The starting antibody Fv covered a lysine- and arginine-rich loop of its target, a DUF736 domain-containing protein from Alphaproteobacteria, along with neighbouring strands and turns. All structures and binding effects described here were predicted, and none was measured.

Target sequence: MKIGTFTKTDDGTFTGRIATLNLTADLIFQPAGDKTNDKAPDFRVVSANTNAECGAGWHEMSRNNKPYISVKIDDPSFAYPIWAALTRDDSGELSLYWDRPKAKRNDPSDTADQGETL

Starting Fv: VH: QVQLQQWGAGLLKPSETLSLTCAVYGVSIGGRAVYWIRQPPGKGLEWIGEIFLSGSTNYNPSLKSRVTISVDTSKNQFSLKLSSVTAADTAVYYCARDFFDIEDDSIQFDDIWGQGTMVTVSS VL: DIQMTQSPSSLSASVGDRVTITCRASQSIDSYLNWYQQKPGKAPKLLIYAASSLASGVPSRFSGSGSGTDFTLTISSLQPEDFATYYCQQNEVVPPTFGQGTKLEIK

The predicted pose of the binder on its target:
């Protein structure tokens, strides 16, 4: 399902809005600049309203050679991250698409064996 | 084009450590997990475990004491180690990764699997 | 672990037939049920995810339904390439677990 609409600016930044039944957020997908290593994301995802970093994005290709940006969006209020894809639709509009994932993931490290120090 | 290729030793003796490697081509590893599945000859599928780019892992509790999954992001590779093997560990081993696919203004989940590696543990 | 029970274990059918395979979970898995197709000597291929969504490039003759504990894979008109082994998989709870498989053979 389509969950948002974006525009691309001259510096390669994407700006737009997610609007679902219970989620409304203005987001910026900022290019990560020169990667220092191959594992770094291609984009940082930030809230336009708070400037909080809330995700990452990667260039990917579909089986039909259509380019898209794979986007992970997360928040402490989410039970699980939102994974979505940004691509141009048939009208040429940049749209963010989501579907229900095939796996319900659970990070084993969140509370058990944290080893965190205050 | 996105592909997973896997390799490692296919013949082991009991008590040895199984070691397999999976390379991801055509896309960066990204934030998605890579996972390992095995299939004993003529039998069903068993999920072994997964690793996220963060280094976080989930393991099948039945194997957890013997399994280690790791990532080498500089090579875009993942590895599986299974210690203290027995004949019960004889199987085809697969690596796999999830991704989105996009077709006609819609998104679809998919996954890509490696070609499989037959591992035989001699009796 | 969540046990996944498929029915039937094997099935013979003809090209053009409608085929139904069922999968039952030992506890609720909501809609986190996937269906895989596997041909001899090949890796499994995802057909259906989230109980009813078609994976990329999967023909529309495949459909999935169900929620909670009882799930169904339907092939509306069998084609020669559909003769394979089919597995359901729950992926709500770690470890993801598979059904024992259903072998679909040509009659």

The prefixes H: and L: mark the antibody's heavy and light chains, each numbered sequentially; unprefixed residues belong to the target. Both chains met the loop running from Asp99 to Asp107, while CDR-H3 also reached Arg63, Tyr68 and Tyr97. Each mutant was compared with the parent sequence, the best design up to that point.

## Mutant 1

H:Y35K/H:S56R/L:E92D sent computed binding sharply down. In the parent, H:Tyr35 hydrogen-bonded to Lys102, H:Ser56 hydrogen-bonded to Asp107, and L:Glu92 formed a salt bridge with Lys104. The mutant could not be placed reliably, so its contacts were unknown. A lysine introduced beside Lys102 may have been repelled, but the three mutations could not be separated.

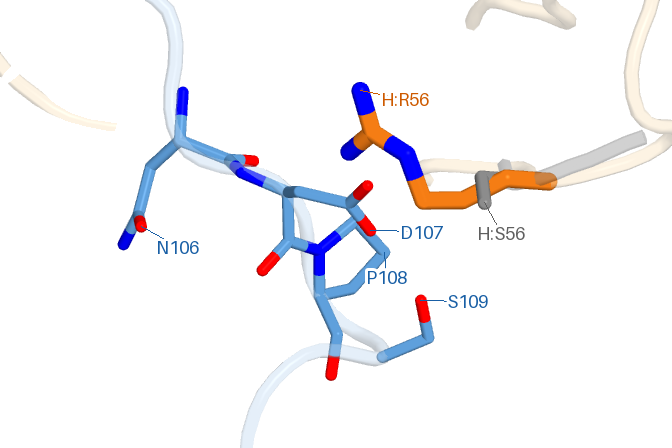
H:S56R overlaid on the parent's pose near Asn106, Asp107, Pro108 and Ser109, with the old side chain gray, the new one orange and target residues blue. The close-ups each come from a single predicted structure, whose polar contacts are dashed; the text follows the consensus of the predictions, so the two can differ.

## Mutant 2

With H:G55E/H:D101T/H:S106G, computed binding went up, and this mutant became the parent sequence. H:Glu55 gave CDR-H2 a new salt bridge to Lys39. In CDR-H3, H:Thr101 lay against Asn64, giving up the aspartate's salt bridge and hydrogen bond to Arg63, while H:Gly106 only grazed Tyr97. Nearby, H:Phe100 and H:Ile102 gained backbone hydrogen bonds to Arg63 and Asn64, although H:Phe100 lost one to Tyr68. A better-seated CDR-H3 and the new charge pair were both plausible contributors.

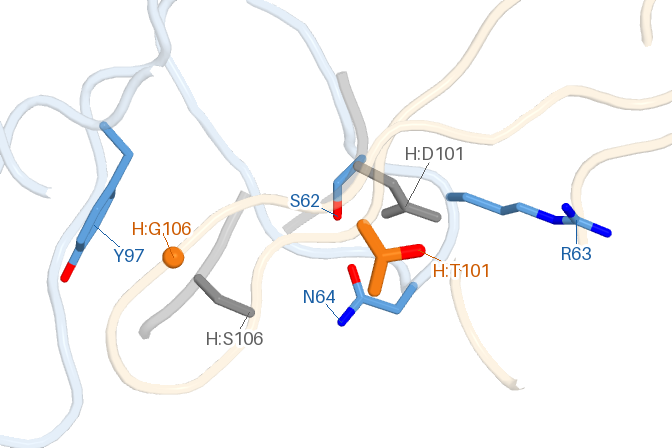
H:D101T/H:S106G with Ser62, Arg63, Asn64 and Tyr97.

## Mutant 3

H:F100I/H:D111E raised computed binding substantially, and both CDR-H3 mutations were carried forward. H:Ile100 kept the backbone hydrogen bond to Arg63 and the packing on Tyr68, but no longer reached Ala85. H:Glu111, like the aspartate, bonded to Arg63 through its backbone and paired with Lys102, which lost its contacts with H:Tyr35, L:Tyr36 and L:Leu46. The contacts did not explain the gain, though the longer acid might have held Lys102 in a more favourable position.

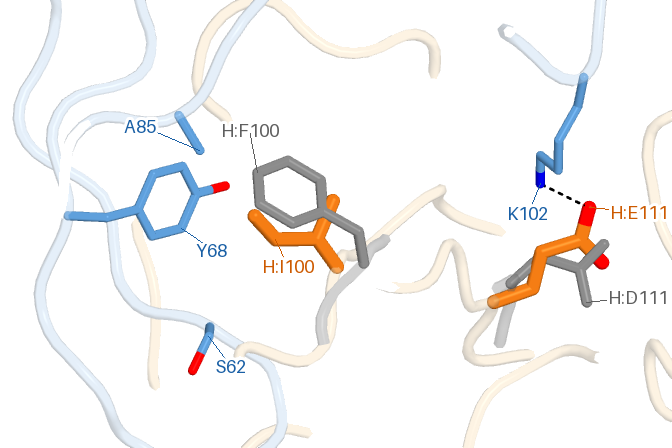
H:F100I/H:D111E with Ser62, Tyr68, Ala85 and Lys102.

## Mutant 4

Computed binding fell steeply for H:L53Y/L:Y49F/L:N91Y. H:Tyr53 touched Trp58 as well as Lys39. Without a hydroxyl, framework residue L:Phe49 lost the hydrogen bond to Asp99. In CDR-L3, L:Tyr91 bonded to the Pro101 backbone and packed along Lys102 to Lys104, but forfeited the asparagine's hydrogen bonds to the Lys104 backbone and Arg105. The added aromatic packing apparently did not compensate for these polar contacts.

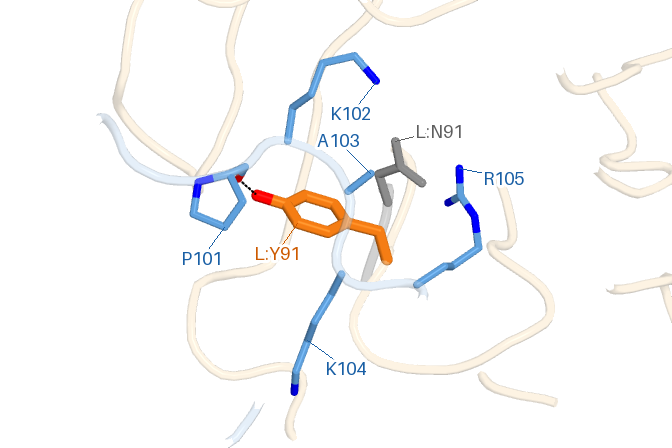
L:N91Y beside the loop from Pro101 to Arg105.

## Mutant 5

The single mutation H:F109R moved computed binding up and joined the parent sequence. The CDR-H3 phenylalanine had rested on Asp99, Pro101 and Lys102. Arginine kept the Lys102 contact and hydrogen-bonded to the Asp99 backbone, and H:Glu111 gained packing against Lys102. A side chain with a polar tip seemed to suit this charged loop better than a wholly nonpolar ring.

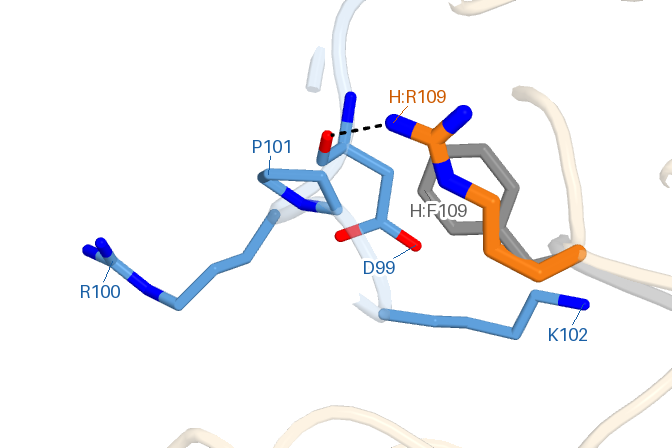
H:F109R with Asp99, Arg100, Pro101 and Lys102.

## Mutant 6

H:E50K/H:S56G left computed binding essentially unchanged, and the parent was retained. H:Glu50 had paired with Arg105, and H:Ser56 had contacted Asp107 and Pro108; neither replacement engaged the target consistently. The pose shifted, with H:Phe52 leaving Asn106 to Pro108 and H:Arg32 forming a salt bridge with Glu60. New contacts may therefore have offset the losses.

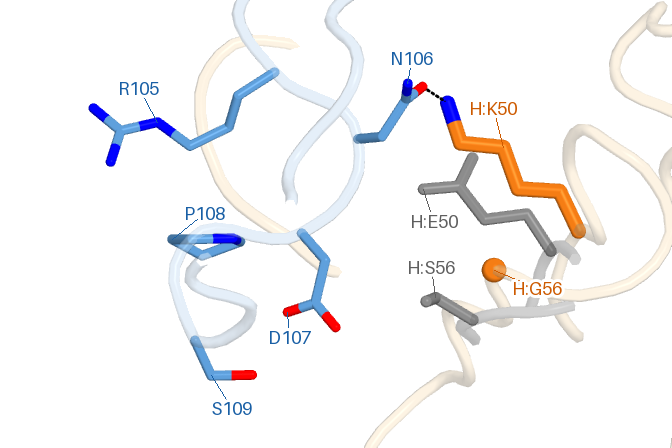
H:E50K/H:S56G beside the segment from Arg105 to Ser109.

## Mutant 7

Computed binding held steady with H:S54H/L:V94W, which was not adopted. H:His54 lost the serine's hydrogen bonds to Asp107 and Ser109 and merely brushed Lys39, while L:Trp94 lacked the valine's contact with Arg105. The bond from H:Ser56 to Asp107 also disappeared, suggesting that the polar contacts at this end of the loop contributed little.

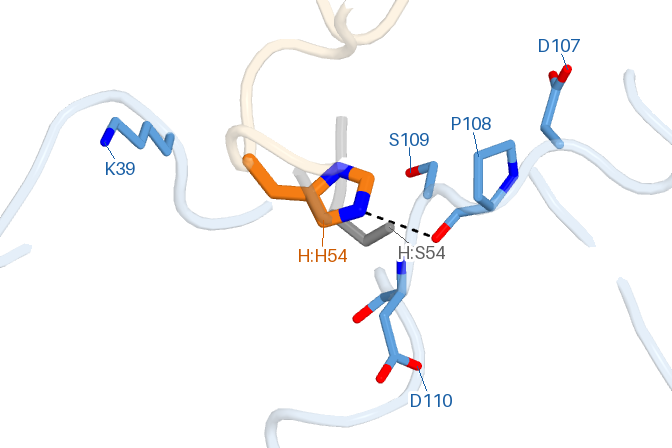
H:S54H with Lys39, Asp107, Pro108, Ser109 and Asp110.

## Mutant 8

H:R109Y made no clear difference to computed binding, so arginine stayed. Tyrosine exchanged the hydrogen bond to the Asp99 backbone for packing along Asp99 to Lys102. Neither that bond nor a positive charge was therefore essential. Arginine and tyrosine both have a polar end that phenylalanine lacks, a possible reason for their similar standing.

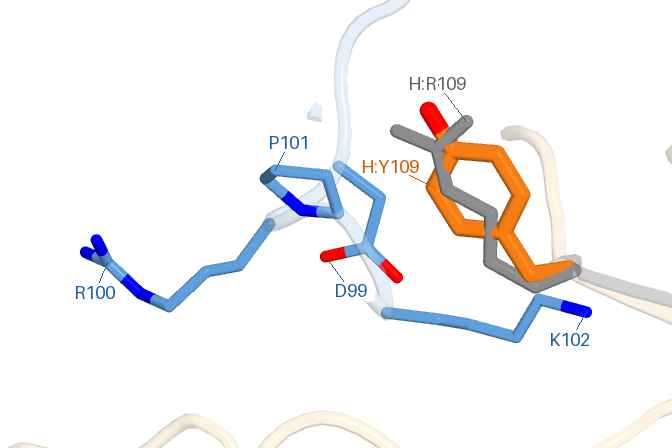
H:R109Y with Asp99, Arg100, Pro101 and Lys102.

## Mutant 9

For H:D104H/L:N34H, computed binding was about level, and neither mutation was kept. H:His104 replaced a like-charge approach to Asp90 with a hydrogen bond. In CDR-L1, L:His34 preserved the bond to the Lys102 backbone and added packing. These apparent gains may have been cancelled elsewhere, as L:Asn91 lost its backbone bond with Lys104 and H:Glu111 its packing on Lys102.

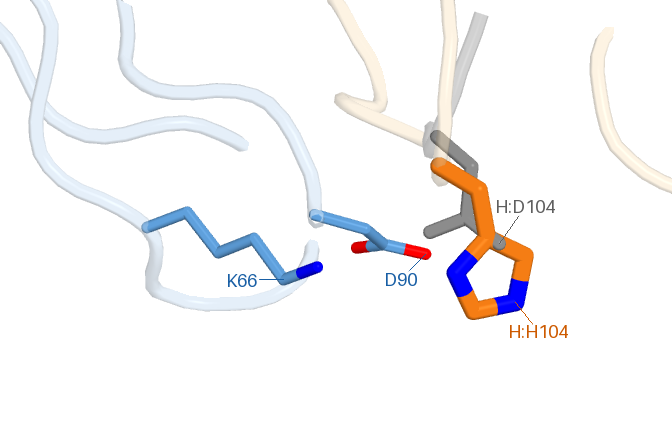
H:D104H with Lys66 and Asp90.

## Mutant 10

H:T101W/H:G106S produced no real change in computed binding and was set aside. H:Trp101 covered Arg63 in addition to Asn64, showing room for a large neutral side chain. The restored H:Ser106 skimmed Tyr97 just as glycine had, which hinted that H:S106G had mattered little in mutant 2.

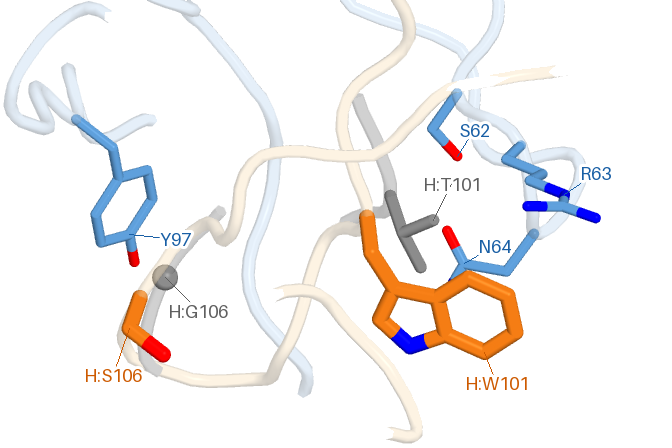
H:T101W/H:G106S with Ser62, Arg63, Asn64 and Tyr97.

## Mutant 11

H:G26D/H:S54G/L:Y32E brought computed binding down. H:Asp26, like the glycine, made no lasting contact, and H:Gly54 traded the bonds to Asp107 and Ser109 for a backbone bond to Lys72. L:Glu32 lost the tyrosine's packing on Ala103 and Lys104 without pairing with the basic loop. The pose moved, and the salt bridge from H:Glu50 to Arg105 broke. Removal of the ring was a plausible cause, though it was not tested alone.

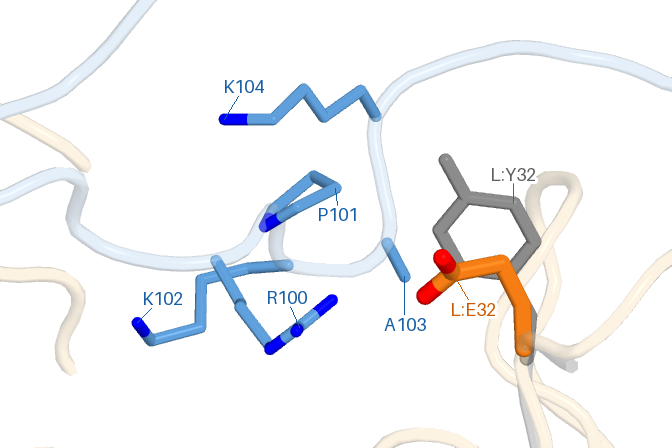
L:Y32E beside the loop from Arg100 to Lys104.

## Mutant 12

Computed binding stayed comparable after H:I29T/H:S54T/H:S56G, and the parent stood. In CDR-H1, H:Thr29 reached the His59 backbone with a hydrogen bond where isoleucine had made no stable contact. H:Thr54 and H:Gly56 gave up the bonds to Asp107 and Ser109, only grazing Lys39 and Pro108, respectively. The two serines again looked dispensable, although new backbone bonds to Lys39 and Lys102 may have compensated.

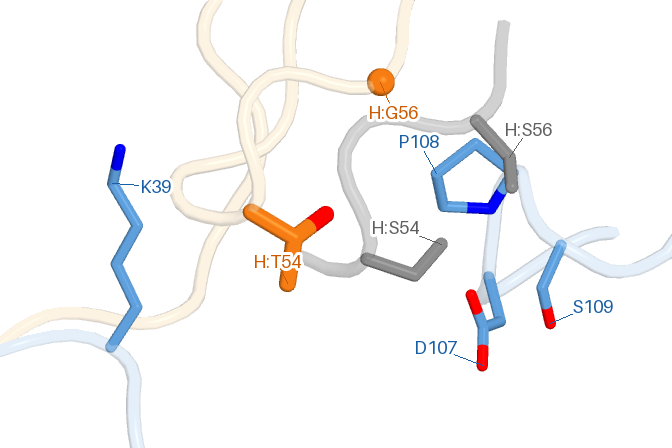
H:S54T/H:S56G with Lys39, Asp107, Pro108 and Ser109.

## Mutant 13

L:Y32W alone was neutral for computed binding, and tyrosine was retained. The larger ring extended the packing from Ala103 and Lys104 to Pro101 and Lys102. Either aromatic residue apparently supported the loop adequately, with no benefit from the extra area.

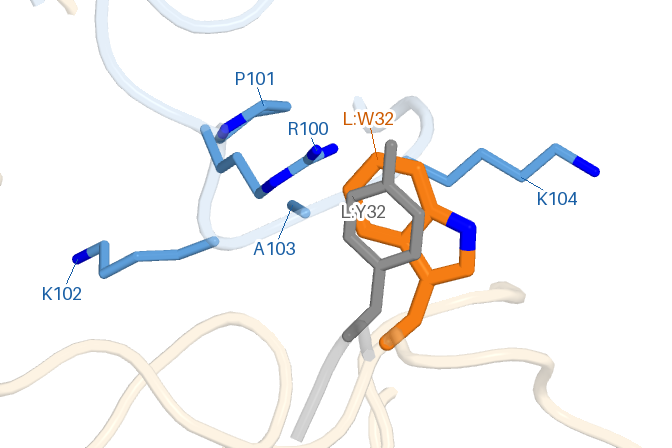
L:Y32W beside the loop from Arg100 to Lys104.

## Mutant 14

With H:E50D/H:I107N, computed binding went down. H:Asp50 kept the salt bridge to Arg105 but lost the packing. H:Ile107 had lain across Tyr97, Trp98 and Asp99, whereas asparagine touched only Tyr97. Several CDR-H2 contacts also lapsed. Because mutant 6 had tolerated losing H:Glu50, the polar residue on this largely aromatic patch was the likelier cause.

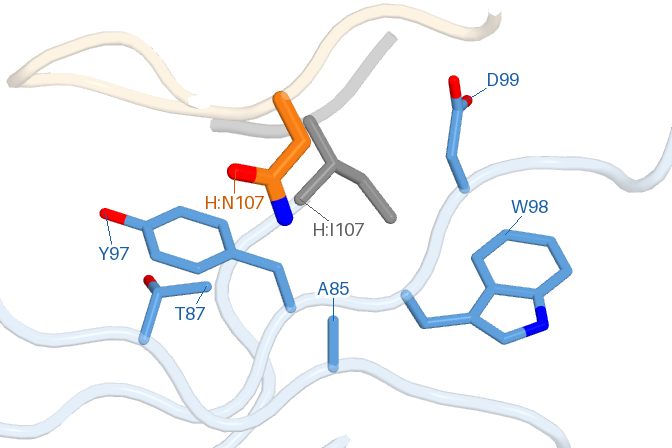
H:I107N with Ala85, Thr87, Tyr97, Trp98 and Asp99.

## Mutant 15

A large drop in computed binding followed H:F52Y/H:T101E. H:Tyr52 packed on Asn106 to Pro108 as phenylalanine had, and H:Glu101 added hydrogen bonds to Asn64 and contact with Arg63, so the contacts offered no explanation. Glutamate formed no salt bridge, however, and the earlier removal of H:Asp101 had accompanied a gain. An acid here may have been costly to shield from water, although an effect of the tyrosine hydroxyl could not be excluded.

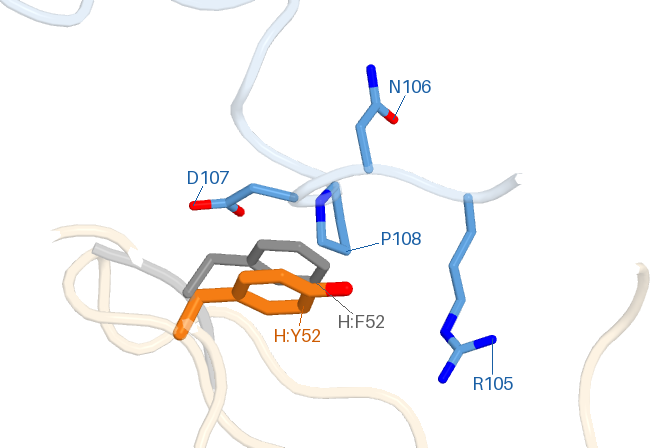
H:F52Y with Arg105, Asn106, Asp107 and Pro108.

## Mutant 16

H:I29L/H:D98S/H:F99N lowered computed binding greatly. The complex could not be modelled with confidence, leaving the new contacts unknown. H:Ile29 had made no regular contact, but in CDR-H3, H:Asp98 had paired with Lys102 and H:Phe99 had packed against Arg63. Weakening the hold on both basic residues at once was a probable explanation.

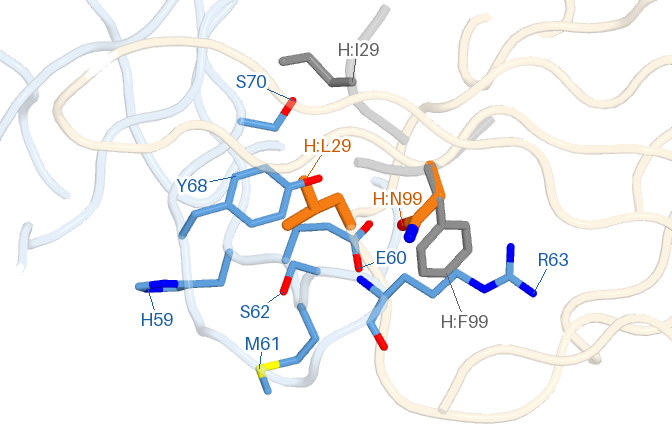
H:I29L/H:F99N overlaid on the parent's pose near His59 to Arg63, Tyr68 and Ser70.

## Mutant 17

Computed binding went far down with H:V27M/H:S56I/L:Y49H. H:Met27 made new contacts with Met61 and Ser62. H:Ile56 stayed on Pro108 but lost the bond to Asp107, as did neighbouring H:Ser54. L:His49 kept the hydrogen bond to Asp99 and the contact with Lys102, but no longer packed on Asp99. Since glycine had been tolerated at H:56, added bulk there was more suspect than the missing hydroxyl; replacing L:Tyr49 may also have contributed.

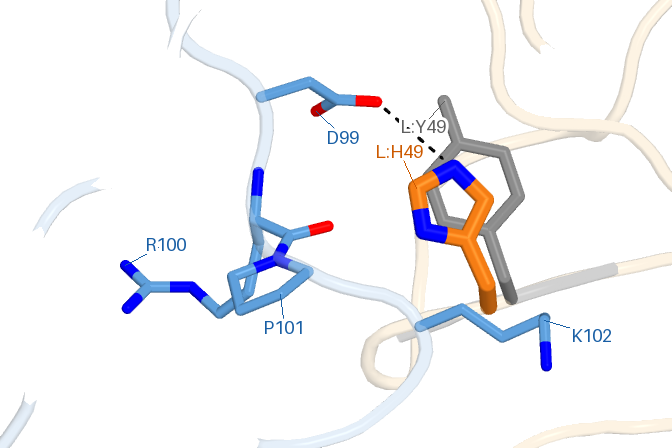
L:Y49H with Asp99, Arg100, Pro101 and Lys102.

## The final design and the target's preferences

Mutant 5 was the best design overall, carrying H:G55E/H:F100I/H:D101T/H:S106G/H:F109R/H:D111E. Its computed binding was far above that of the starting Fv, and its interface was predicted with confidence, although the salt bridge from H:Glu55 to Lys39 did not persist.

Final Fv: VH: QVQLQQWGAGLLKPSETLSLTCAVYGVSIGGRAVYWIRQPPGKGLEWIGEIFLSESTNYNPSLKSRVTISVDTSKNQFSLKLSSVTAADTAVYYCARDFITIEDDGIQRDEIWGQGTMVTVSS VL: DIQMTQSPSSLSASVGDRVTITCRASQSIDSYLNWYQQKPGKAPKLLIYAASSLASGVPSRFSGSGSGTDFTLTISSLQPEDFATYYCQQNEVVPPTFGQGTKLEIK

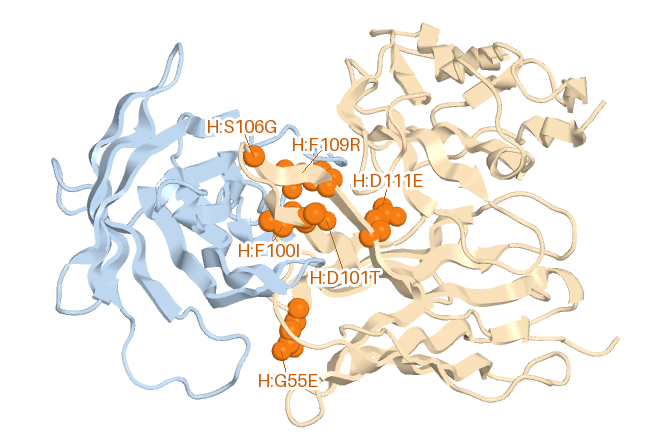
The final complex, with the target pale blue, the binder pale orange and side chains that differ from the start as orange spheres.

The predictions favoured a binder that surrounded the target's basic side chains with acids and nonpolar packing. H:Asp98 and H:Glu111 paired with Lys102, H:Phe99 and H:Asp110 held Arg63, and L:Asp30 and L:Glu92 met Lys104. Aliphatic side chains suited the aromatic patches, with H:Ile100 and H:Ile102 on Tyr68 and H:Ile107 on Tyr97 and Trp98. Along the loop from Asp99 to Arg105, the preferred residues were arginine or tyrosine at H:109, an aromatic at L:32, tyrosine at L:49 and a small hydrogen-bonding residue at L:91.

The predictions argued against an acid at H:101, bulk at H:56, a polar residue at H:107, lysine at H:35 and the joint loss of H:Asp98 and H:Phe99, although each warning came from combined mutations. Extra contact area alone was no reliable route to stronger computed binding.